Biochemist: The target is a prolamin-like domain-containing protein from Citrus: MLNPMNSHFRRRQLTSIFYKKCTKKMTSDCSENIFVYMFDDVEVNRTCCLELVQMGEACHFALVENVFSSPVYKANANSGLLRSRNLWNQCAILADEYD

The starting antibody Fv, numbered sequentially along each chain, is: VH: QVQLQESGAELVRPGASVKLSCKASGYTFTRGGINWVKQRPGQGLEWIGNILPGSGGANYNQKFKDKATLTVDKSSNTAYIQLSSPTSEDSAVYYCTRMRRSIRYWGQGTTLTVSA VL: DIQLTQSPALMSASPGEKVTMTCSASSSVSNMYWYQQKPRSSPKPWIYLASKLASGVPARFSGSGSGTSYSLTISSMEAEDAATYYCQQYFQLPLTFGGGTKLELK

This is the structural model for those sequences.
Amino acid sequence: MLNPMNSHFRRRQLTSIFYKKCTKKMTSDCSENIFVYMFDDVEVNRTCCLELVQMGEACHFALVENVFSSPVYKANANSGLLRSRNLWNQCAILADEYD
Amino acid sequence: QVQLQESGAELVRPGASVKLSCKASGYTFTRGGINWVKQRPGQGLEWIGNILPGSGGANYNQKFKDKATLTVDKSSNTAYIQLSSPTSEDSAVYYCTRMRRSIRYWGQGTTLTVSA
Amino acid sequence: DIQLTQSPALMSASPGEKVTMTCSASSSVSNMYWYQQKPRSSPKPWIYLASKLASGVPARFSGSGSGTSYSLTISSMEAEDAATYYCQQYFQLPLTFGGGTKLELK
């Protein structure tokens, strides 16, 4: 018998829907640019900063945590989370001053 | 020239939601954020948050996340701050401001008084 | 969050005296902004990018500093300089202000 109050099933549904909403706000080129930034000293251009801020802080850190929970990238989590926080800060100011 | 014209002084009862406005002119409204700053009488300045009119996205100081809601109306080049469930702690002057690295623009401020 | 601590909170100076006030950040910022505020008026942009004077600001004002330590200096106090001065960082959100230095005419 289906139980609509099953919190585990509801959490998985909401998480999947949340990530889909987040990634729809971002072009693939900017997603790649930001992903590479978390591992390397590359520039994230103005257009991608504006997309990141439009996607929002909650989306950004949810996706970043998902990346660094992966066995492939888990060893880089401390550095990657720090870099992702710094990127958010820089892009948020850039979006506020944008001309 | 850039101008930020804020709405007039408000007197409200506790709990009566209030919405203050900031009409922008002299620049492209969707380029850059509108910031809101609170100043209680005889006290310093607190950043409430900003809103980016192009996307409608807002960033909040955590202290104000449950108090303030920032919105824009692009058709009228107007930014709004709505304060939910006002208390005497919300009595203050509210400024809208446009912050750039080299030039800053401030509205004249809106005085909000919350009294019984 | 980056905390900005201004010193002193209150000071007074006679006409002609040199005035220096400080703003200390809890972590490094790229630049600092200063505002002058008089009673019943909005804050006026005063110094931007740590050392550049906003339009209309008298040349007796200067700003300096980098990293975590910034200052505002008035080379020779004038009566009209009596006001409260706030520092503000524009390096990251949340934007933060110092608590202010109230400068009074002695």
């Amino acid at each position: 018998m289906l139980n609509p109050m099953n919190s585990h099933f509801r959490r998985r549904q909401l998480t999947s829907i949340f990530y889909k909403k987040c990634t729809k706000k971002m072009t693939s080129d900017c997603s790649e640019n930001i992903f590479v930034y978390m591992f390397d000293d590359v520039e994230v251009n103005r257009t991608c900063c504006l997309e990141l801020v439009q996607m929002g802080e909650a989306c950004h850190f949810a996706l970043v945590e998902n990346v660094f929970s992966s066995p492939v990238y888990k060893a880089n989590a401390n550095s990657g989370l720090l870099r992702s926080r710094n990127l958010w800060n820089q892009c948020a100011i850039l979006a506020d001053e944008y001309d | 020239q850039v101008q930020l014209q804020e709405s007039g002084a408000e007197l409200v009862r506790p709990g009566a939601s209030v919405k203050l406005s900031c009409k922008a002119s002299g620049y492209t409204f969707t380029r850059g954020g509108i910031n809101w700053v609170k100043q209680r009488p005889g006290q310093g300045l607190e950043w409430i948050g900003n809103i980016l009119p192009g996307s409608g996205g807002a960033n909040y100081n955590q202290k104000f996340k449950d108090k303030a809601t920032l919105t824009v109306d692009k058709s009228s080049n107007t930014a709004y701050i709505q304060l939910s469930s006002p208390t005497s702690e919300d009595s203050a002057v509210y400024y809208c401001t446009r912050m750039r690295r080299s030039i800053r623009y401030w509205g004249q401020g809106t005085t909000l008084t919350v009294s019984a | 969050d980056i905390q900005l601590t201004q010193s002193p909170a209150l000071m007074s100076a006679s006409p002609g005296e040199k005035v220096t006030m400080t703003c200390s950040a809890s972590s490094s910022v790229s630049n600092m902004y200063w505002y002058q505020q008089k009673p019943r008026s909005s804050p006026k942009p005063w110094i931007y990018l740590a050392s550049k004077l906003a339009s209309g600001v008298p040349a007796r004002f200067s700003g300096s500093g980098s990293g975590t330590s910034y200052s505002l200096t008035i080379s020779s106090m004038e009566a009209e300089d009596a006001a409260t001065y706030y520092c503000q960082q524009y390096f990251q959100l949340p934007l933060t202000f110092g608590g202010g230095t109230k400068l009074e005419l002695k």

Structural biologist: All structures and binding changes here are computed predictions, not laboratory measurements.

Biochemist: Is light p.Phe91Trp with light p.Leu93Lys predicted to strengthen or weaken binding?

Structural biologist: To weaken it greatly. In the parent sequence, light Phe91 grazes target Asn89 and Ile93, while light Leu93 rests against target Ala92 and Ile93. The variant cannot be placed reliably. Lysine may suit that nonpolar patch poorly, but the two mutations cannot be separated.

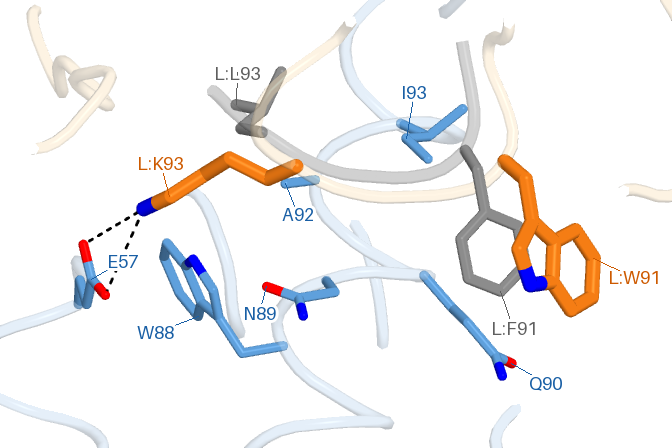
Light p.Leu93Lys and p.Phe91Trp near target Asn89, Ala92 and Ile93, with old side chains gray, new ones orange and target residues blue. The close-ups each come from a single predicted structure, whose polar contacts are dashed; the text counts only contacts that most of the models share.

Biochemist: Is heavy p.Ile34Met, p.Ser55Gln and p.Arg100His a combination likely to gain or lose affinity?

Structural biologist: Likely to gain, and it becomes the parent sequence. Heavy Met34 brushes target Asp96, where isoleucine made no lasting contact, and heavy position 55 shifts from target Gln54 to Val53. Heavy His100 only skims target Glu97 and Tyr98, giving up arginine's salt bridge to target Asp99 and hydrogen bond to the Glu97 backbone. Heavy Met99 and Ser102 now engage target Glu97, which may compensate.

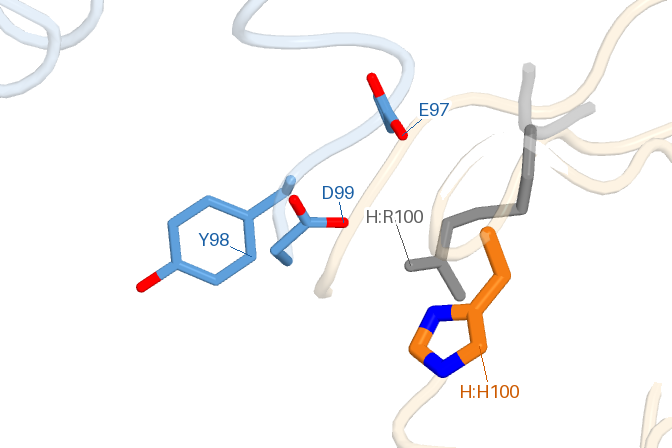
Heavy p.Arg100His beside target Glu97, Tyr98 and Asp99.

Biochemist: Would heavy p.Gly32Val with light p.Phe91Asn and p.Leu95Ile outcompete that parent sequence?

Structural biologist: No, it is predicted to lose badly. Heavy Gly32 lightly touches target residues 95 to 98, light Phe91 lies against target Gln90, and light Leu95 grazes target Ile93. No credible complex emerges, perhaps because valine crowds the target or aromatic packing is lost.

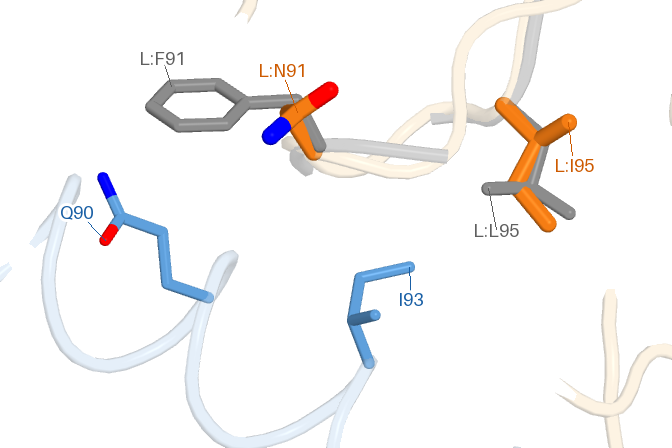
Light p.Phe91Asn and p.Leu95Ile, overlaid on the parent pose near target Gln90 and Ile93.

Biochemist: Are heavy p.Asn35Arg and p.Met99Leu with light p.Phe91Leu bad news for binding?

Structural biologist: Yes, predicted binding suffers severely. Heavy Asn35 hydrogen-bonds to target Asp96, heavy Met99 meets target Glu97, and light Phe91 meets target Gln90. The new contacts are uncertain, but arginine may be too long to replace asparagine, despite its complementary charge.

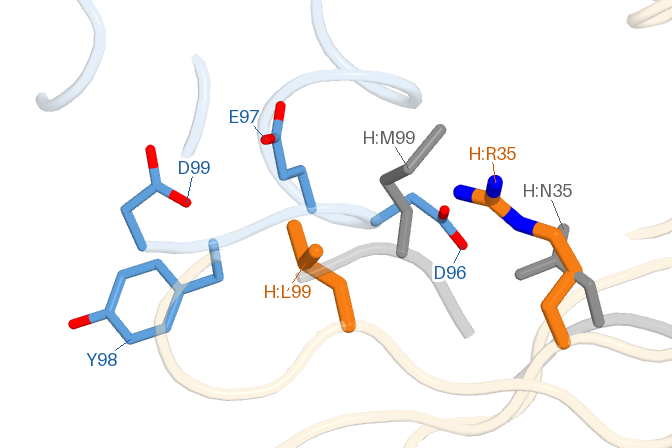
Heavy p.Met99Leu and p.Asn35Arg, overlaid on the parent pose near target Asp96 and Glu97.

Biochemist: Does binding survive heavy p.Leu52Glu and light p.Gln92Val intact?

Structural biologist: No, it is predicted to weaken sharply, with no dependable pose. Heavy Leu52 sits against target Ala95 and Asp96, and light Gln92 against target Asn89 and Gln90. Glutamate would plausibly repel that aspartate, while valine removes a polar partner for the two amides.

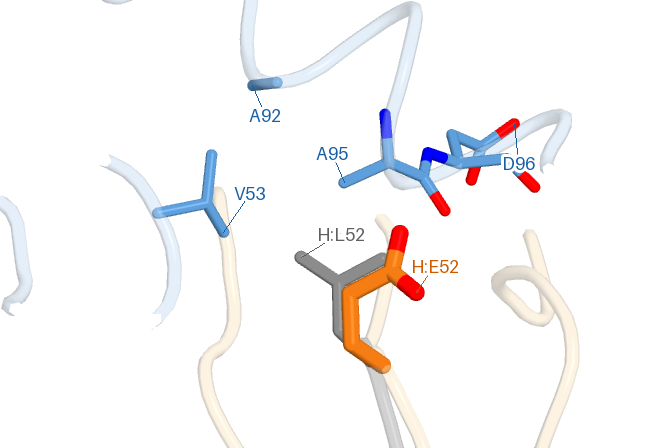
Heavy p.Leu52Glu, overlaid on the parent pose near target Val53, Ala95 and Asp96.

Biochemist: With heavy p.Gly33Ala and light p.Tyr90Lys, does the antibody bind more tightly?

Structural biologist: No, modelled binding is far weaker. Heavy Gly33 shares a backbone hydrogen bond with target Asp96. Light Tyr90 lies across target Ile93, Asp96 and Glu97, hydrogen-bonding to the aspartate and the glutamate's backbone. The variant's placement is unclear, but lysine probably cannot reproduce that ring and hydroxyl.

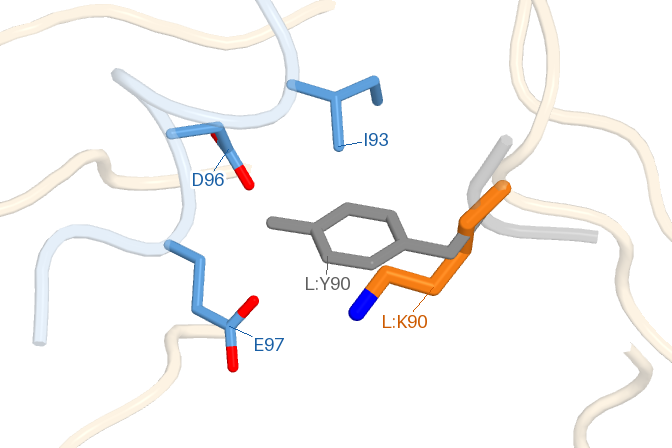
Light p.Tyr90Lys, overlaid on the parent pose near target Ile93, Asp96 and Glu97.

Biochemist: Are light p.Tyr90Phe and p.Leu95Phe predicted to strengthen or weaken binding?

Structural biologist: To weaken it greatly, leaving no reliable complex. Light Phe90 keeps the ring but lacks the hydroxyl for bonding to target Asp96 and Glu97. That suggests the hydroxyl matters, although added bulk at light position 95, which only brushed target Ile93, could also be responsible.

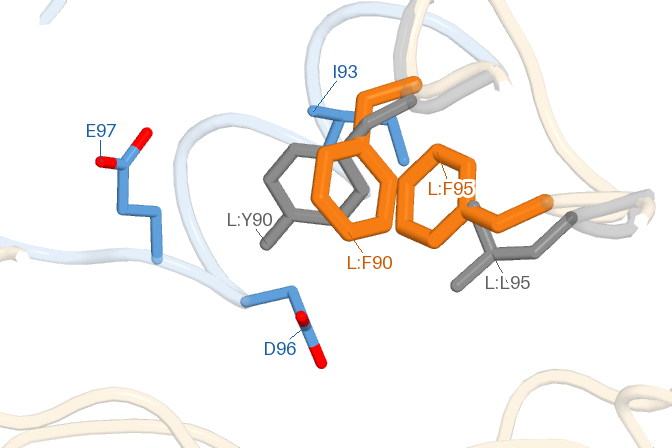
Light p.Tyr90Phe and p.Leu95Phe, overlaid on the parent pose near target Ile93, Asp96 and Glu97.

Biochemist: Assess whether heavy p.Gly33Asn with heavy p.Arg101Lys is likely to gain or lose affinity.

Structural biologist: Likely to lose a great deal. Heavy Asn33 keeps the backbone bond to target Asp96 and adds packing and another hydrogen bond. Heavy Lys101 bonds through its backbone to target Glu97, which arginine only grazed. Heavy Arg98 and His100 gain bonds to target Asp99, as does light Gln92 to target Asn89. However, heavy Leu52 loses its packing against target Ala95 and Asp96, and light Phe91 leaves target Gln90. Those losses may matter, but the contacts do not clearly explain so large a drop.

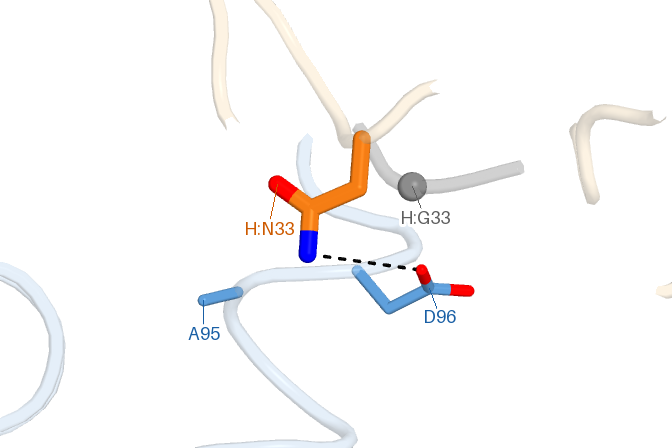
Heavy p.Gly33Asn beside target Ala95 and Asp96.

Biochemist: Would heavy p.Gly33Arg with heavy p.Arg101Tyr outcompete the parent sequence?

Structural biologist: No, it is expected to lose by a wide margin, and its pose is unresolved. Heavy Arg101 only skims target Glu97 and Asp99, whereas heavy Gly33 bonds directly to target Asp96, where a large side chain may disturb the fit.

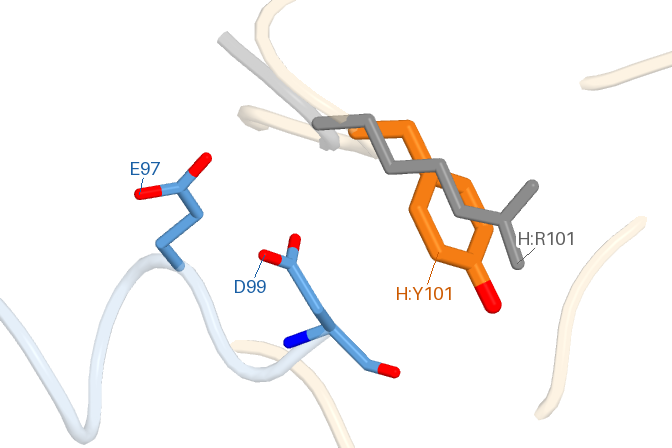
Heavy p.Arg101Tyr, overlaid on the parent pose near target Glu97 and Asp99.

Biochemist: Are heavy p.Gly33Thr and p.Ser102Asp with light p.Leu93Phe bad news?

Structural biologist: Yes, computed binding suffers heavily. Besides heavy Gly33, this step changes heavy Ser102, whose backbone bonds to target Glu97, and light Leu93, which contacts target Asn89, Ala92 and Ile93. Without a trustworthy pose, repulsion between the new aspartate and target Glu97 is just one possible cause.

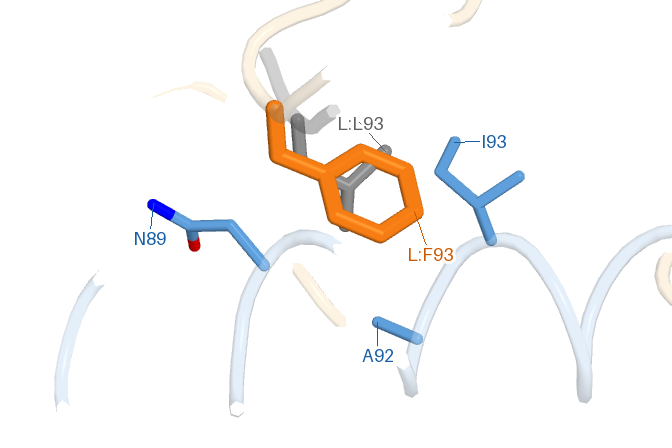
Light p.Leu93Phe, overlaid on the parent pose near target Asn89, Ala92 and Ile93.

Biochemist: Does binding survive heavy p.Arg31Leu and p.Asn59Arg intact?

Structural biologist: No, it weakens drastically in the prediction. Heavy Arg31 leans on target Tyr98, and heavy Asn59 hydrogen-bonds to target Trp88. Both contacts may depend on side-chain length and polarity, but the variant gives no firm structure to check.

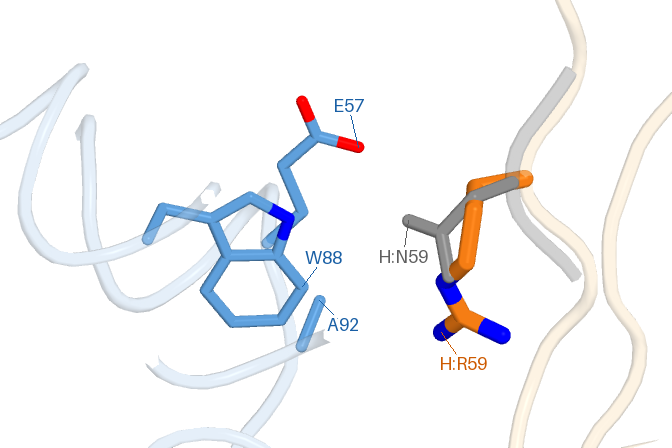
Heavy p.Asn59Arg, overlaid on the parent pose near target Glu57, Trp88 and Ala92.

Biochemist: With heavy p.Gln55Ser and p.Ser102Lys, does the antibody bind more tightly?

Structural biologist: Yes, it is predicted to, and both mutations enter the parent sequence. Heavy Lys102 replaces serine's backbone hydrogen bond with packing and a salt bridge to target Glu97. Heavy position 55, serine again, loses target Val53, and packing also lapses between heavy Leu52 and target Asp96 and between heavy Met99 and target Glu97. The charge pair plausibly outweighs these losses, though it is not tested alone.

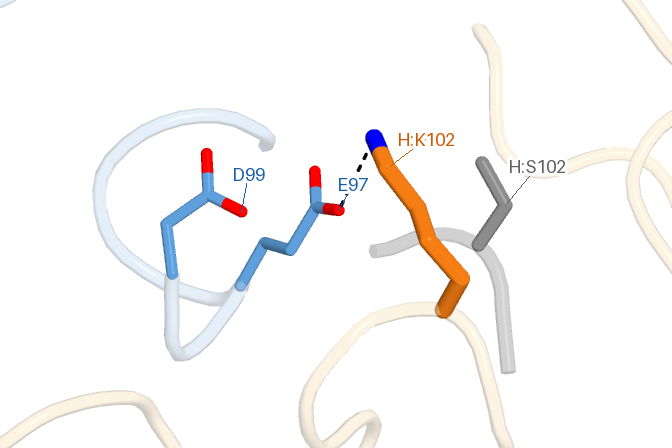
Heavy p.Ser102Lys beside target Glu97 and Asp99.

Biochemist: On this parent sequence, are heavy p.Gly33Ala and light p.Tyr90Lys predicted to strengthen or weaken binding?

Structural biologist: To weaken it greatly, again without a credible pose. Heavy Gly33 and light Tyr90 still hold target Asp96 in the parent sequence, and the added lysine at heavy position 102 apparently cannot make up for changing them.

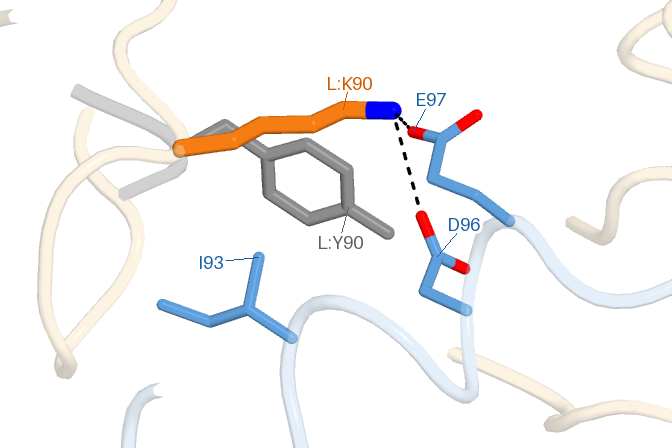
Light p.Tyr90Lys beside target Ile93, Asp96 and Glu97.

Biochemist: Is heavy p.Asn50Thr with light p.Leu93Trp and p.Leu95Arg likely to gain or lose affinity?

Structural biologist: Likely to lose much of it. Heavy Asn50 hydrogen-bonds to target Asp96, light Leu93 fits against target Asn89, Ala92 and Ile93, and light Leu95 grazes that isoleucine. The new arrangement is uncertain, but threonine may fall short of the aspartate, and the larger residues may crowd the target helix.

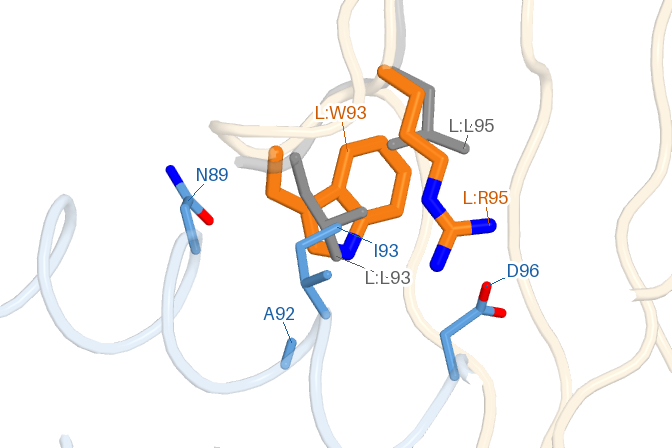
Light p.Leu93Trp and p.Leu95Arg, overlaid on the parent pose near target Asn89, Ala92, Ile93 and Asp96.

Biochemist: Would heavy p.Ser55Gln with heavy p.Gly57Ser outcompete the parent sequence?

Structural biologist: Yes, it is predicted to, and both are kept. Neither position had a lasting contact. Now heavy Gln55 lies against target Leu50 and Gln54, and heavy Ser57 hydrogen-bonds to the backbone of target Val53. Heavy Leu52 also reaches that valine, and light Gln92 bonds to target Asn89. Heavy Asn59 releases target Trp88, while light Phe91 and Gln92 leave target Gln90. A broader hold around target Val53 may explain the gain.

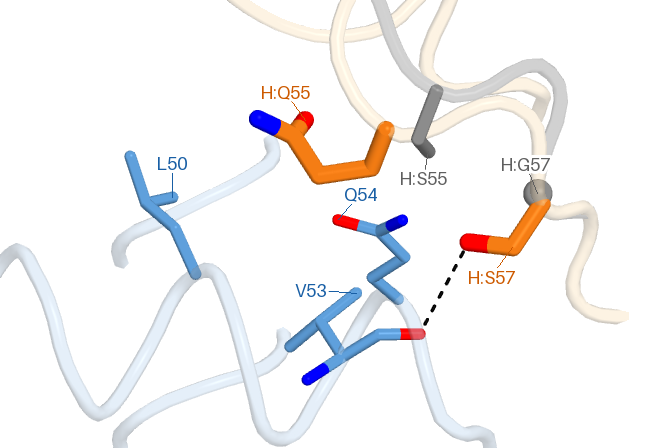
Heavy p.Ser55Gln and p.Gly57Ser near target Leu50, Val53 and Gln54, with the old binder overlaid on the new pose.

Biochemist: Are heavy p.Gly33Lys, p.Ser57Gln and p.His100Val bad news for binding?

Structural biologist: Yes, predicted binding suffers badly. The replaced residues contact target Asp96, Val53 and Tyr98, respectively. Longer side chains may disrupt the two close approaches to the target backbone, and valine lacks histidine's ring, but no reliable pose distinguishes these explanations.

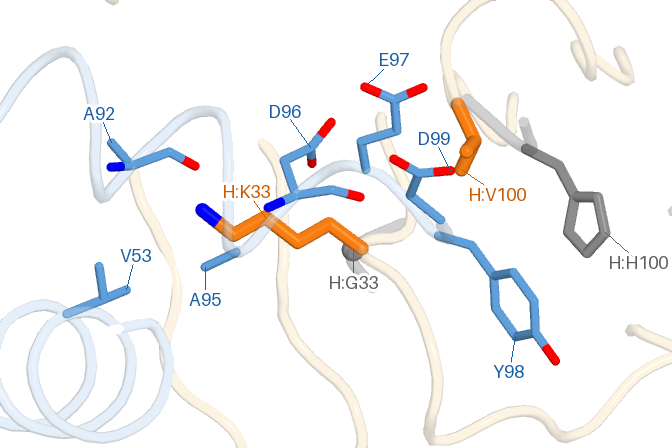
Heavy p.His100Val and p.Gly33Lys, overlaid on the parent pose near target Asp96, Glu97 and Tyr98.

Biochemist: Which design is best overall?

Structural biologist: The one carrying heavy p.Ile34Met, p.Ser55Gln, p.Gly57Ser, p.Arg100His and p.Ser102Lys. Its interface is confidently modelled, and its predicted binding is far better than at the start: VH: QVQLQESGAELVRPGASVKLSCKASGYTFTRGGMNWVKQRPGQGLEWIGNILPGQGSANYNQKFKDKATLTVDKSSNTAYIQLSSPTSEDSAVYYCTRMHRKIRYWGQGTTLTVSA VL: DIQLTQSPALMSASPGEKVTMTCSASSSVSNMYWYQQKPRSSPKPWIYLASKLASGVPARFSGSGSGTSYSLTISSMEAEDAATYYCQQYFQLPLTFGGGTKLELK

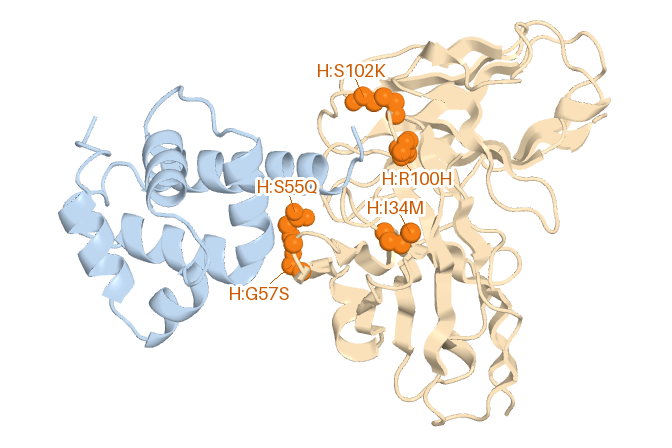
The final complex, with the target pale blue, the binder pale orange and side chains that differ from the start as orange spheres.

Biochemist: What does this target want from a binder?

Structural biologist: The predictions favor surrounding target Asp96 with hydrogen bonds from heavy Gly33, Asn35 and Asn50 and light Tyr90. They favor a positive charge at heavy position 102 for target Glu97, and packing around target Tyr98 from heavy Tyr27, Arg31, Arg98, His100 and Arg101. Leucines at heavy 52 and light 93 suit the nonpolar helix surfaces, while neutral polar residues at heavy 55 and 57 and light 92 extend the interface.

They disfavor replacing heavy Gly33 or light Tyr90, putting acidic residues near target Asp96 and Glu97, and altering the light chain's third hypervariable loop in any of the ways tried. Because every step combines mutations, each single-position preference remains an inference.